# Fitting a minibinder to a DUF2200 domain-containing protein

This site on a DUF2200 domain-containing protein poses a mixed chemical problem. Nonpolar side chains lie close to lysines, arginines and exposed backbone, so a binder must cover greasy surface without stranding polar groups away from water. All structures and outcomes here are predictions, with no measured affinities behind them.

Target sequence: MHRIFTTPFAAVYPLYVKKVERKGHTQAEVDQVITWLTGFDAAELQHHLDAETTFEDFFAAARLNPLADAVRGVICGVRIEELDDPLMKEIRILDKLVDEVARGRAMTKVLRGS

Starting binder: QNSDQKELVEAIQNFIELLDFIIEKGKEEGIDKKIVDDFLDKLEDSFFNLLFVEDFESEFSNQ

The predicted pose of the binder on its target:
């Protein structure tokens, strides 16, 4: 079992924000990626942050975007489409989307099908 | 279980403080922002990889 699965999503969320802001992008763009992937609205996202919902419970509550599987490629040396664990794949998809924002990819391309 | 969660949360908080310290020191020393950013990119990639490393004992996985 991965230790990250039982870790609060709120513990990692600031790292995502710092990564994109350091590259001149915004917290709002991180939130767009999260809401696109999970189907949460802003109030639901804030609730999970305030409640310190774990990664496993966070993604279990999500209404995962049906285009999540279109997010492919390598993140941190890991090829997403080769992952077998569904939860780890969902987490790595989020990592990839955040990385794309940080690299300045157009949000219309980051948010697949938009 | 709870102590593993606290340990990982604390490591993440310490890493955030380290990132802030490196950014501030780079500004104080006049280091080119691109050089600092390239270093931080690598450091973040390594840390995110550590966060997602399977912490599963191999002797139990052989059963």
């Amino acid at each position: 079992m991965h230790r990250i699965f039982t870790t609060p999503f709120a513990a990692v969320y600031p790292l995502y924000v710092k990564k994109v802001e350091r590259k001149g992008h915004t917290q709002a763009e991180v939130d767009q990626v999260i809401t696109w992937l999970t189907g949460f609205d802003a109030a639901e996202l804030q609730h999970h942050l305030d409640a310190e919902t774990t990664f496993e419970d966070f993604f279990a509550a999500a209404r995962l975007n049906p285009l999540a599987d279109a997010v492919r490629g390598v993140i941190c040396g890991v090829r997403i489409e080769e992952l077998d664990d569904p939860l780890m794949k969902e987490i790595r998809i989020l990592d990839k989307l955040v990385d794309e924002v940080a690299r300045g990819r157009a949000m219309t391309k980051v948010l697949r099908g938009s | 279980q709870n102590s593993d969660q606290k340990e990982l949360v604390e490591a993440i908080q310490n890493f955030i403080e380290l990132l802030d310290f490196i950014i501030e020191k780079g500004k104080e020393e006049g280091i080119d922002k691109k050089i600092v950013d390239d270093f931080l990119d690598k450091l973040e990639d390594s840390f995110f990889n550590l966060l997602f490393v399977e912490d599963f004992e191999s002797e139990f996985s052989n059963q």

The 63-residue binder starts with helix 1 lying along target P8, A11, L15 and K18, while helix 2 reaches from target R22 to I4 and M88. Each step makes replacements in the baseline, the best binder so far. Residues belong to the binder unless marked as the target's.

## 1. What does L50Y do?

It is predicted to stabilize the complex and becomes the baseline. L50, on helix 2, has no lasting contact, whereas tyrosine rests against target R3 and hydrogen-bonds to it through the binder backbone. The ring plausibly offers arginine a broad surface to lie on.

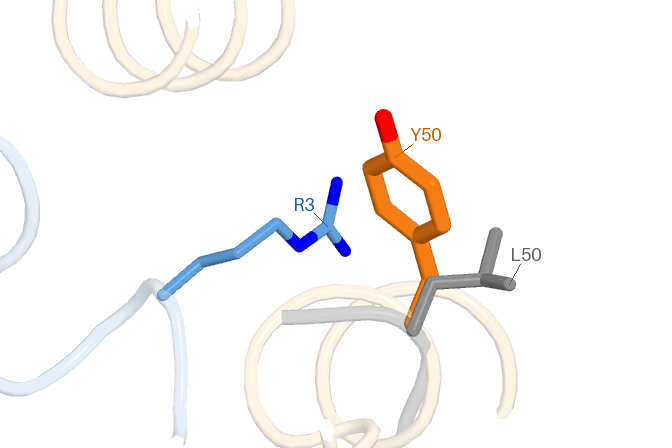
L50Y beside target R3, with the old side chain gray, the new one orange and the target blue. Each close-up shows one of several predicted models, with close polar atoms joined by dashes; a bond that most other predictions lack is treated as absent in the text.

## 2. How do D37H and F48M fare?

Predicted affinity decreases, so neither is kept. On helix 2, histidine still touches target R22 but gives up aspartate's salt bridge. Methionine only grazes target L15 and Y16, where phenylalanine packs. Either loss could be responsible.

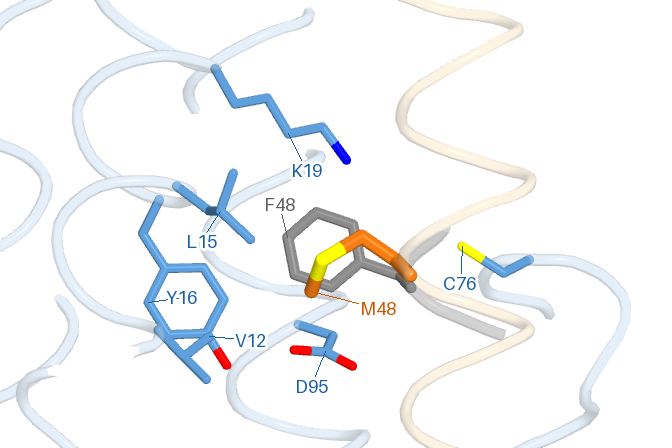
F48M near target V12, L15 and Y16.

## 3. What follows from L51F?

This replacement is expected to reduce affinity and is dropped. L51, on helix 2, brushes target R3, I4 and L15, while phenylalanine finds no consistent partner. The rigid ring may fit this space less well.

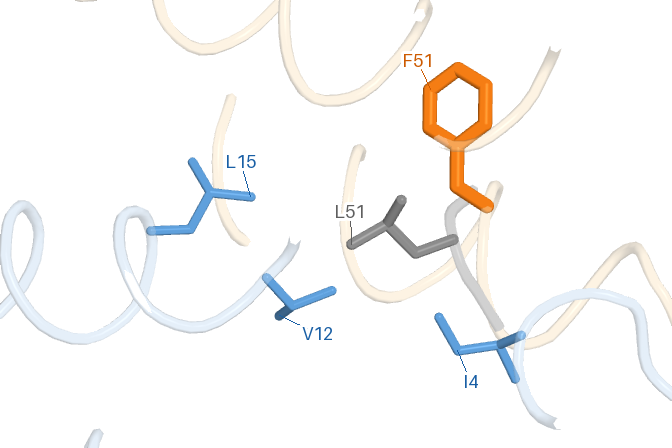
L51F near target I4, V12 and L15.

## 4. What happens with D37I, L40R and F52N?

They are predicted to destabilize the complex greatly, and the baseline stands. No reliable bound arrangement emerges, so any explanation is inference. D37I removes a charge partner of target R22, L40R puts a positive charge beside that arginine, and F52N withdraws a ring from target I4, M88 and I91.

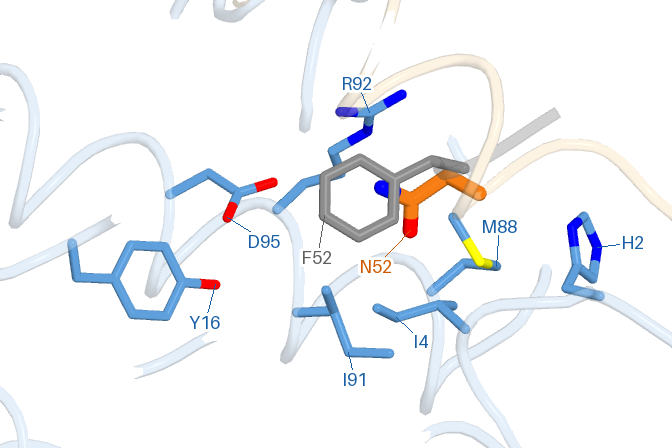
F52N with target I4, M88, I91 and D95.

## 5. How do N2S and F52Y affect binding?

Predicted affinity increases, and both carry forward. Tyrosine, at the end of helix 2, retains phenylalanine's packing against target I4, M88, I91, R92 and D95, and adds a hydrogen bond to that aspartate. Loop position 2 stays off the target, making F52Y the likelier contributor, though it is not tested alone.

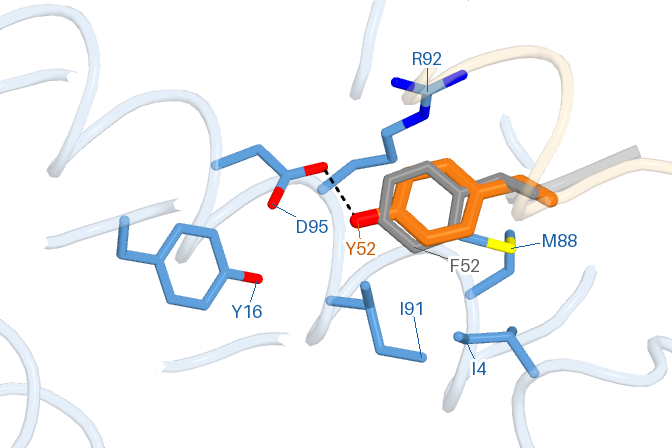
F52Y among target I4, M88, I91, R92 and D95.

## 6. What comes of E29L and F56G?

Predicted affinity is about the same, so the baseline stays. These positions, on helices 1 and 3, engage the target neither before nor after. D55 loses contact with target R3 at no evident cost.

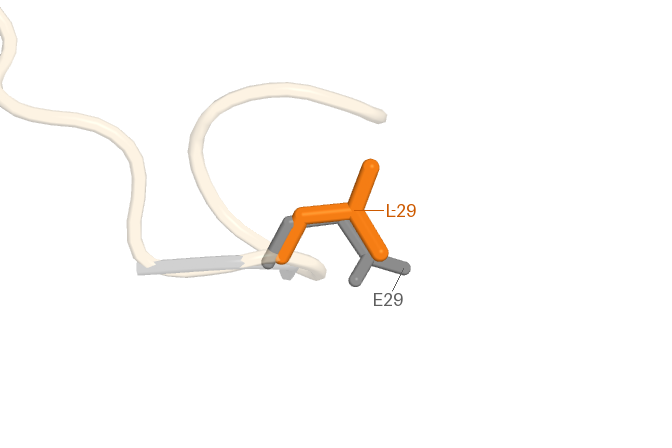
E29L, with no target residue close enough to draw.

## 7. What do L8T, F21N and E54P change?

They are expected to leave affinity much as it is and are not adopted. On helix 1, position 8 shifts from target R3 and I4 to target T7, while position 21 stays off the interface. In the loop, proline only skims target H2, where glutamate meets target M1 and H2. New packing by V9, D37 and F48 may offset the hydrogen bonds that N49 loses.

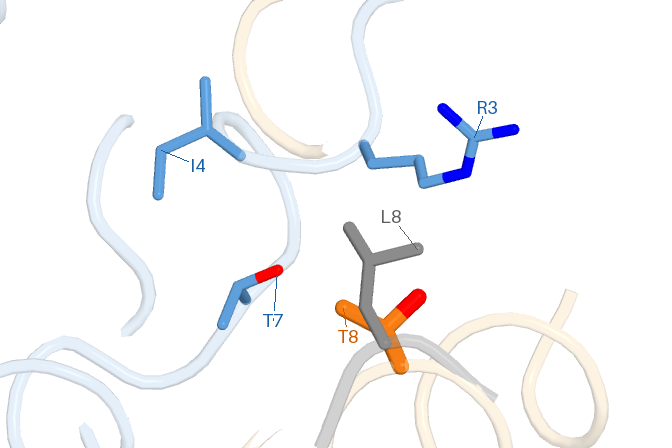
L8T beside target R3, I4 and T7.

## 8. How does the binder respond to L19A and L40E?

It is expected to be a much weaker binder, and both are discarded. Glutamate gains a salt bridge to target K23, but D37 loses its salt bridge and hydrogen bond to target R22. Another acid may crowd this already acidic stretch of helix 2. L19 only brushes the target, yet removing both leucines could also loosen the packing between the binder's helices.

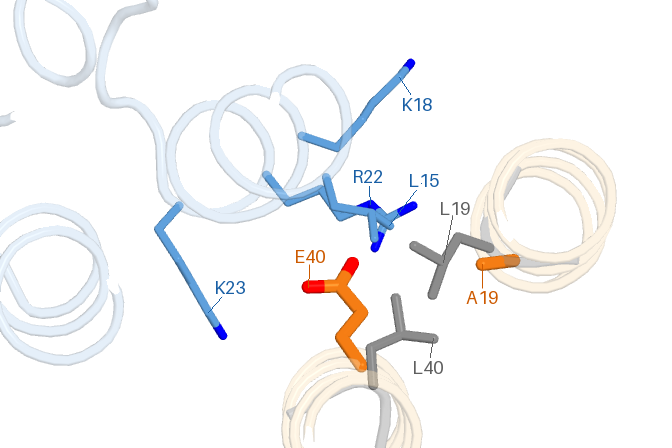
L40E and L19A near target L15, K18, R22 and K23.

## 9. What do L8T, V53A and E54P change?

They are expected to enhance affinity, and all enter the baseline. T8 lies against target R3 and T7, and P54 against target H2. Where valine makes only glancing contact, A53 forms a main-chain hydrogen bond with the backbone of target R3. Comparison with step 7 suggests that the smaller side chain lets the loop settle closer, although that step also includes F21N.

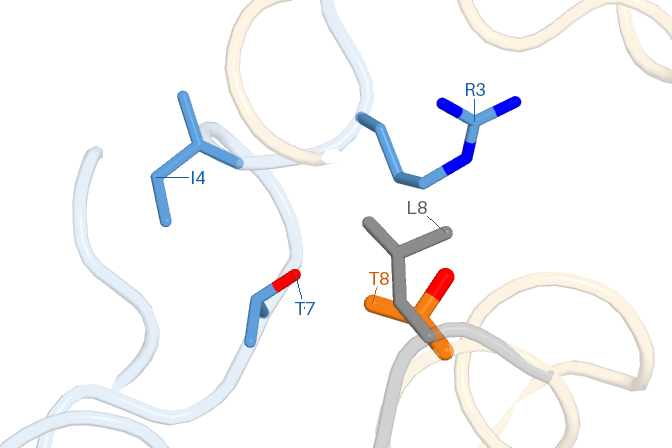
L8T with target R3, I4 and T7.

## 10. How do A11N and F48M fare?

Predicted affinity holds roughly level, and neither is kept. Position 11 on helix 1 has no target partner, while methionine loosens the packing on target V12, L15 and Y16. The contacts do not explain why this is tolerated, but it cautions against blaming F48M alone for step 2.

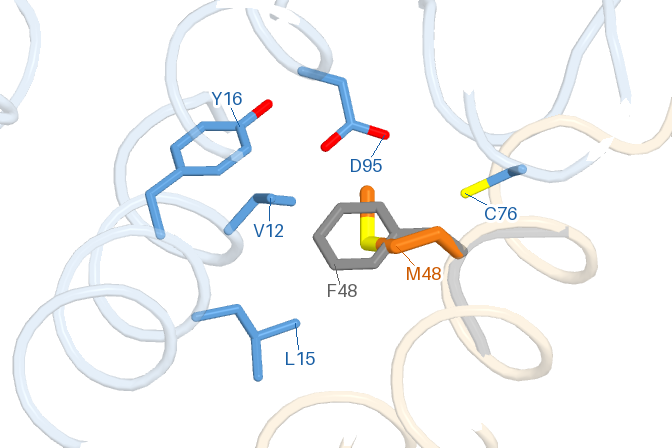
F48M beside target V12, L15 and Y16.

## 11. What happens with I16M, I35D and E59S?

The complex is predicted to be about as stable, leaving the baseline in place. On helix 1, methionine keeps isoleucine's contacts with target L15 and K18 and also reaches target P14, without apparent benefit. Positions 35 and 59 lie outside the interface.

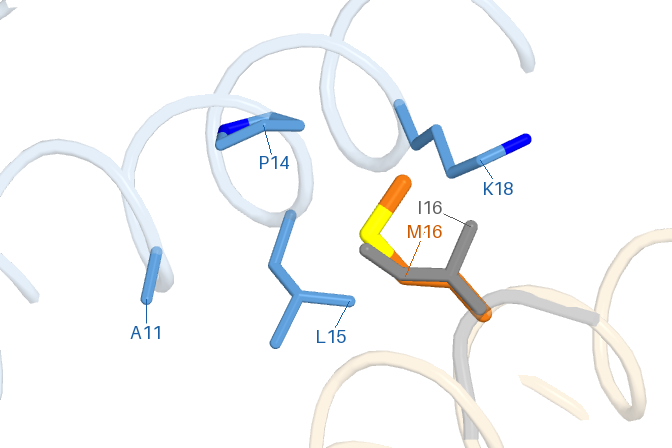
I16M near target A11, P14, L15 and K18.

## 12. What does N62D do?

Predicted affinity is essentially unchanged, and the replacement is set aside. Neither residue at this loop position holds on to the target, so the added charge probably has no partner.

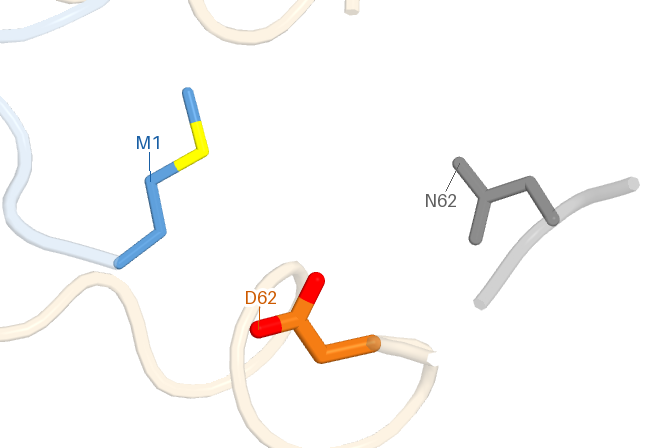
N62D near target M1, with the old binder laid onto the new pose.

## 13. What comes of I16M and K42M?

Expected affinity is similar, so the baseline remains. M16 again adds target P14 to its neighbours, position 42 on helix 2 stays clear of the target, and D37 slips away from target K23. A longer nonpolar side chain at 16 seems merely tolerated.

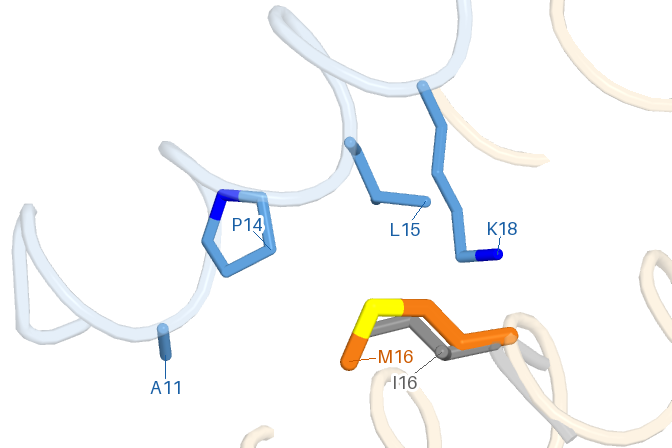
I16M beside target P14, L15 and K18.

## 14. How do I16M, D45S and Y52A affect binding?

Predicted affinity hardly moves, and none carries forward. Alanine keeps the backbone hydrogen bond to target H2 and contact with target M88, but loses tyrosine's other packing and its bond to target D95. Meanwhile M16 reaches target P14, S45 settles against target C76, and N49 regains hydrogen bonds to target C76 and R92. These gains may compensate, or the ring may matter less than its contacts suggest.

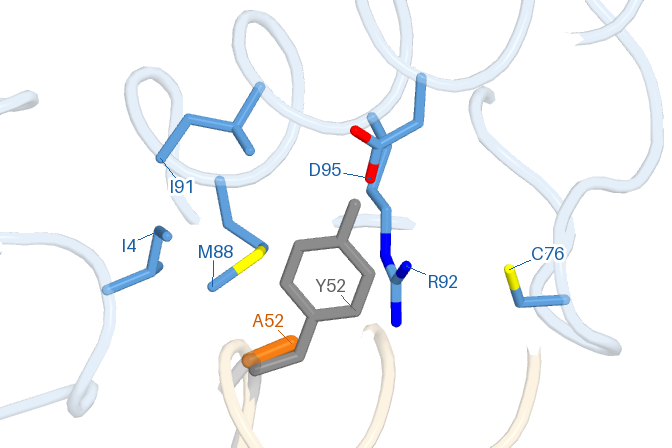
Y52A among target I4, C76, M88, I91, R92 and D95.

## 15. What follows from T8L?

This reversal is predicted to destabilize the complex, so threonine stays. Leucine trades target T7 for target I4, and L51 loses its packing and backbone pairing with that isoleucine, although N49 recovers its hydrogen bonds. The bulkier residue on helix 1 may keep helix 2 from seating against the target's backbone.

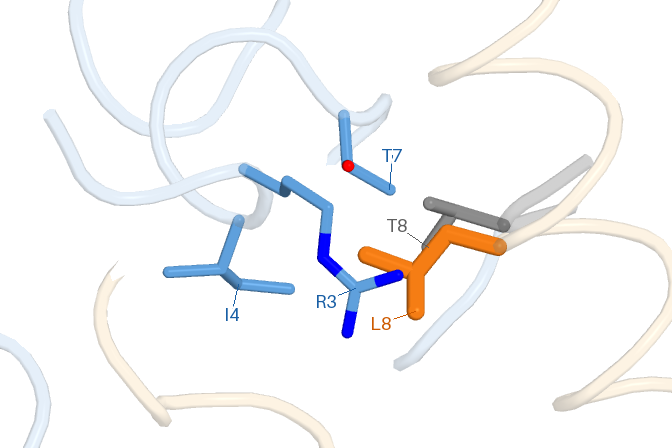
T8L beside target R3, I4 and T7.

## 16. How do Q5M, D37E and D45W fare?

They are expected to reduce affinity and are dropped. On helix 1, methionine still touches target P8 but loses glutamine's hydrogen bond to the backbone of target T6. E37 keeps its charge yet loses the salt bridge to target R22, suggesting that length matters. W45 meets target C76 as Y52 leaves it. No single replacement can be blamed.

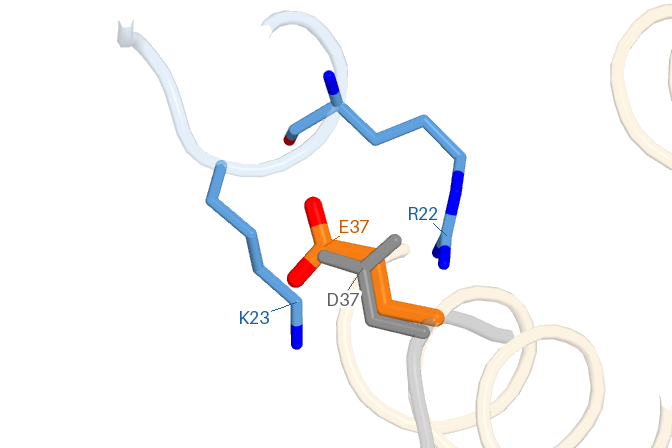
D37E near target R22 and K23.

## 17. What happens with E44L and Y52W?

Predicted affinity decreases sharply, and the baseline is retained. On helix 2, leucine exchanges a salt bridge with target R22 for packing against target L15, K19 and R22. Tryptophan reaches target F55 and still bonds to target D95, but loses the backbone hydrogen bond to target H2. Lost charge pairing, excess bulk or both could be the cause.

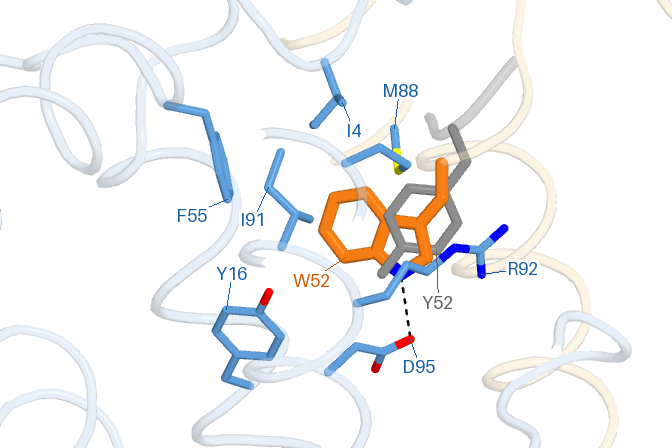
Y52W among target I4, F55, M88, I91 and D95.

## What does this target want from a binder?

The best design comes from step 9 and carries N2S, L8T, L50Y, F52Y, V53A and E54P. Its interface is confidently modelled, and it is expected to be a much stronger binder than the starting design.

Final binder: QSSDQKETVEAIQNFIELLDFIIEKGKEEGIDKKIVDDFLDKLEDSFFNYLYAPDFESEFSNQ

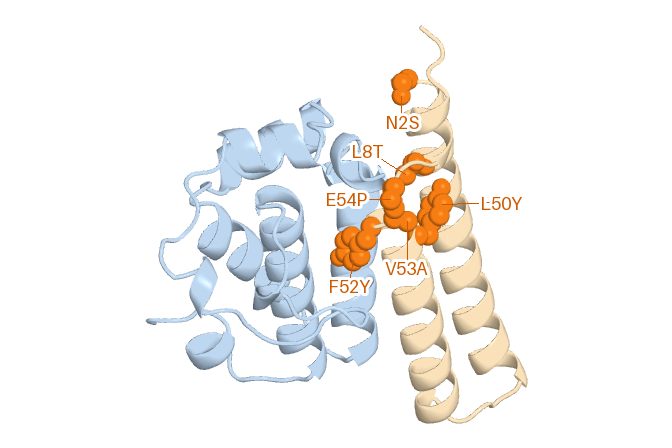
The final complex, with the target pale blue, the binder pale orange and side chains that differ from the start as orange spheres.

The predictions favor a nonpolar centre, with I12, F15, I16, F47 and F48 around target L15. Acids flank it: D20 pairs with target K18, and D37, D41 and E44 with target R22, beside a nonpolar L40.

At the target's N-terminus, they favor backbone pairing through L51, A53 and D55, with tyrosine at 50 and the compact threonine at 8, both supported by single replacements. Tyrosine at 52 suits the mixed surface around target M88 and D95, though alanine is tolerated alongside other changes.

The predictions argue against leucine at 8 and phenylalanine at 51. Less certainly, because these replacements come in groups, they discourage replacing D37 or E44, putting either charge at 40, and using asparagine or tryptophan at 52.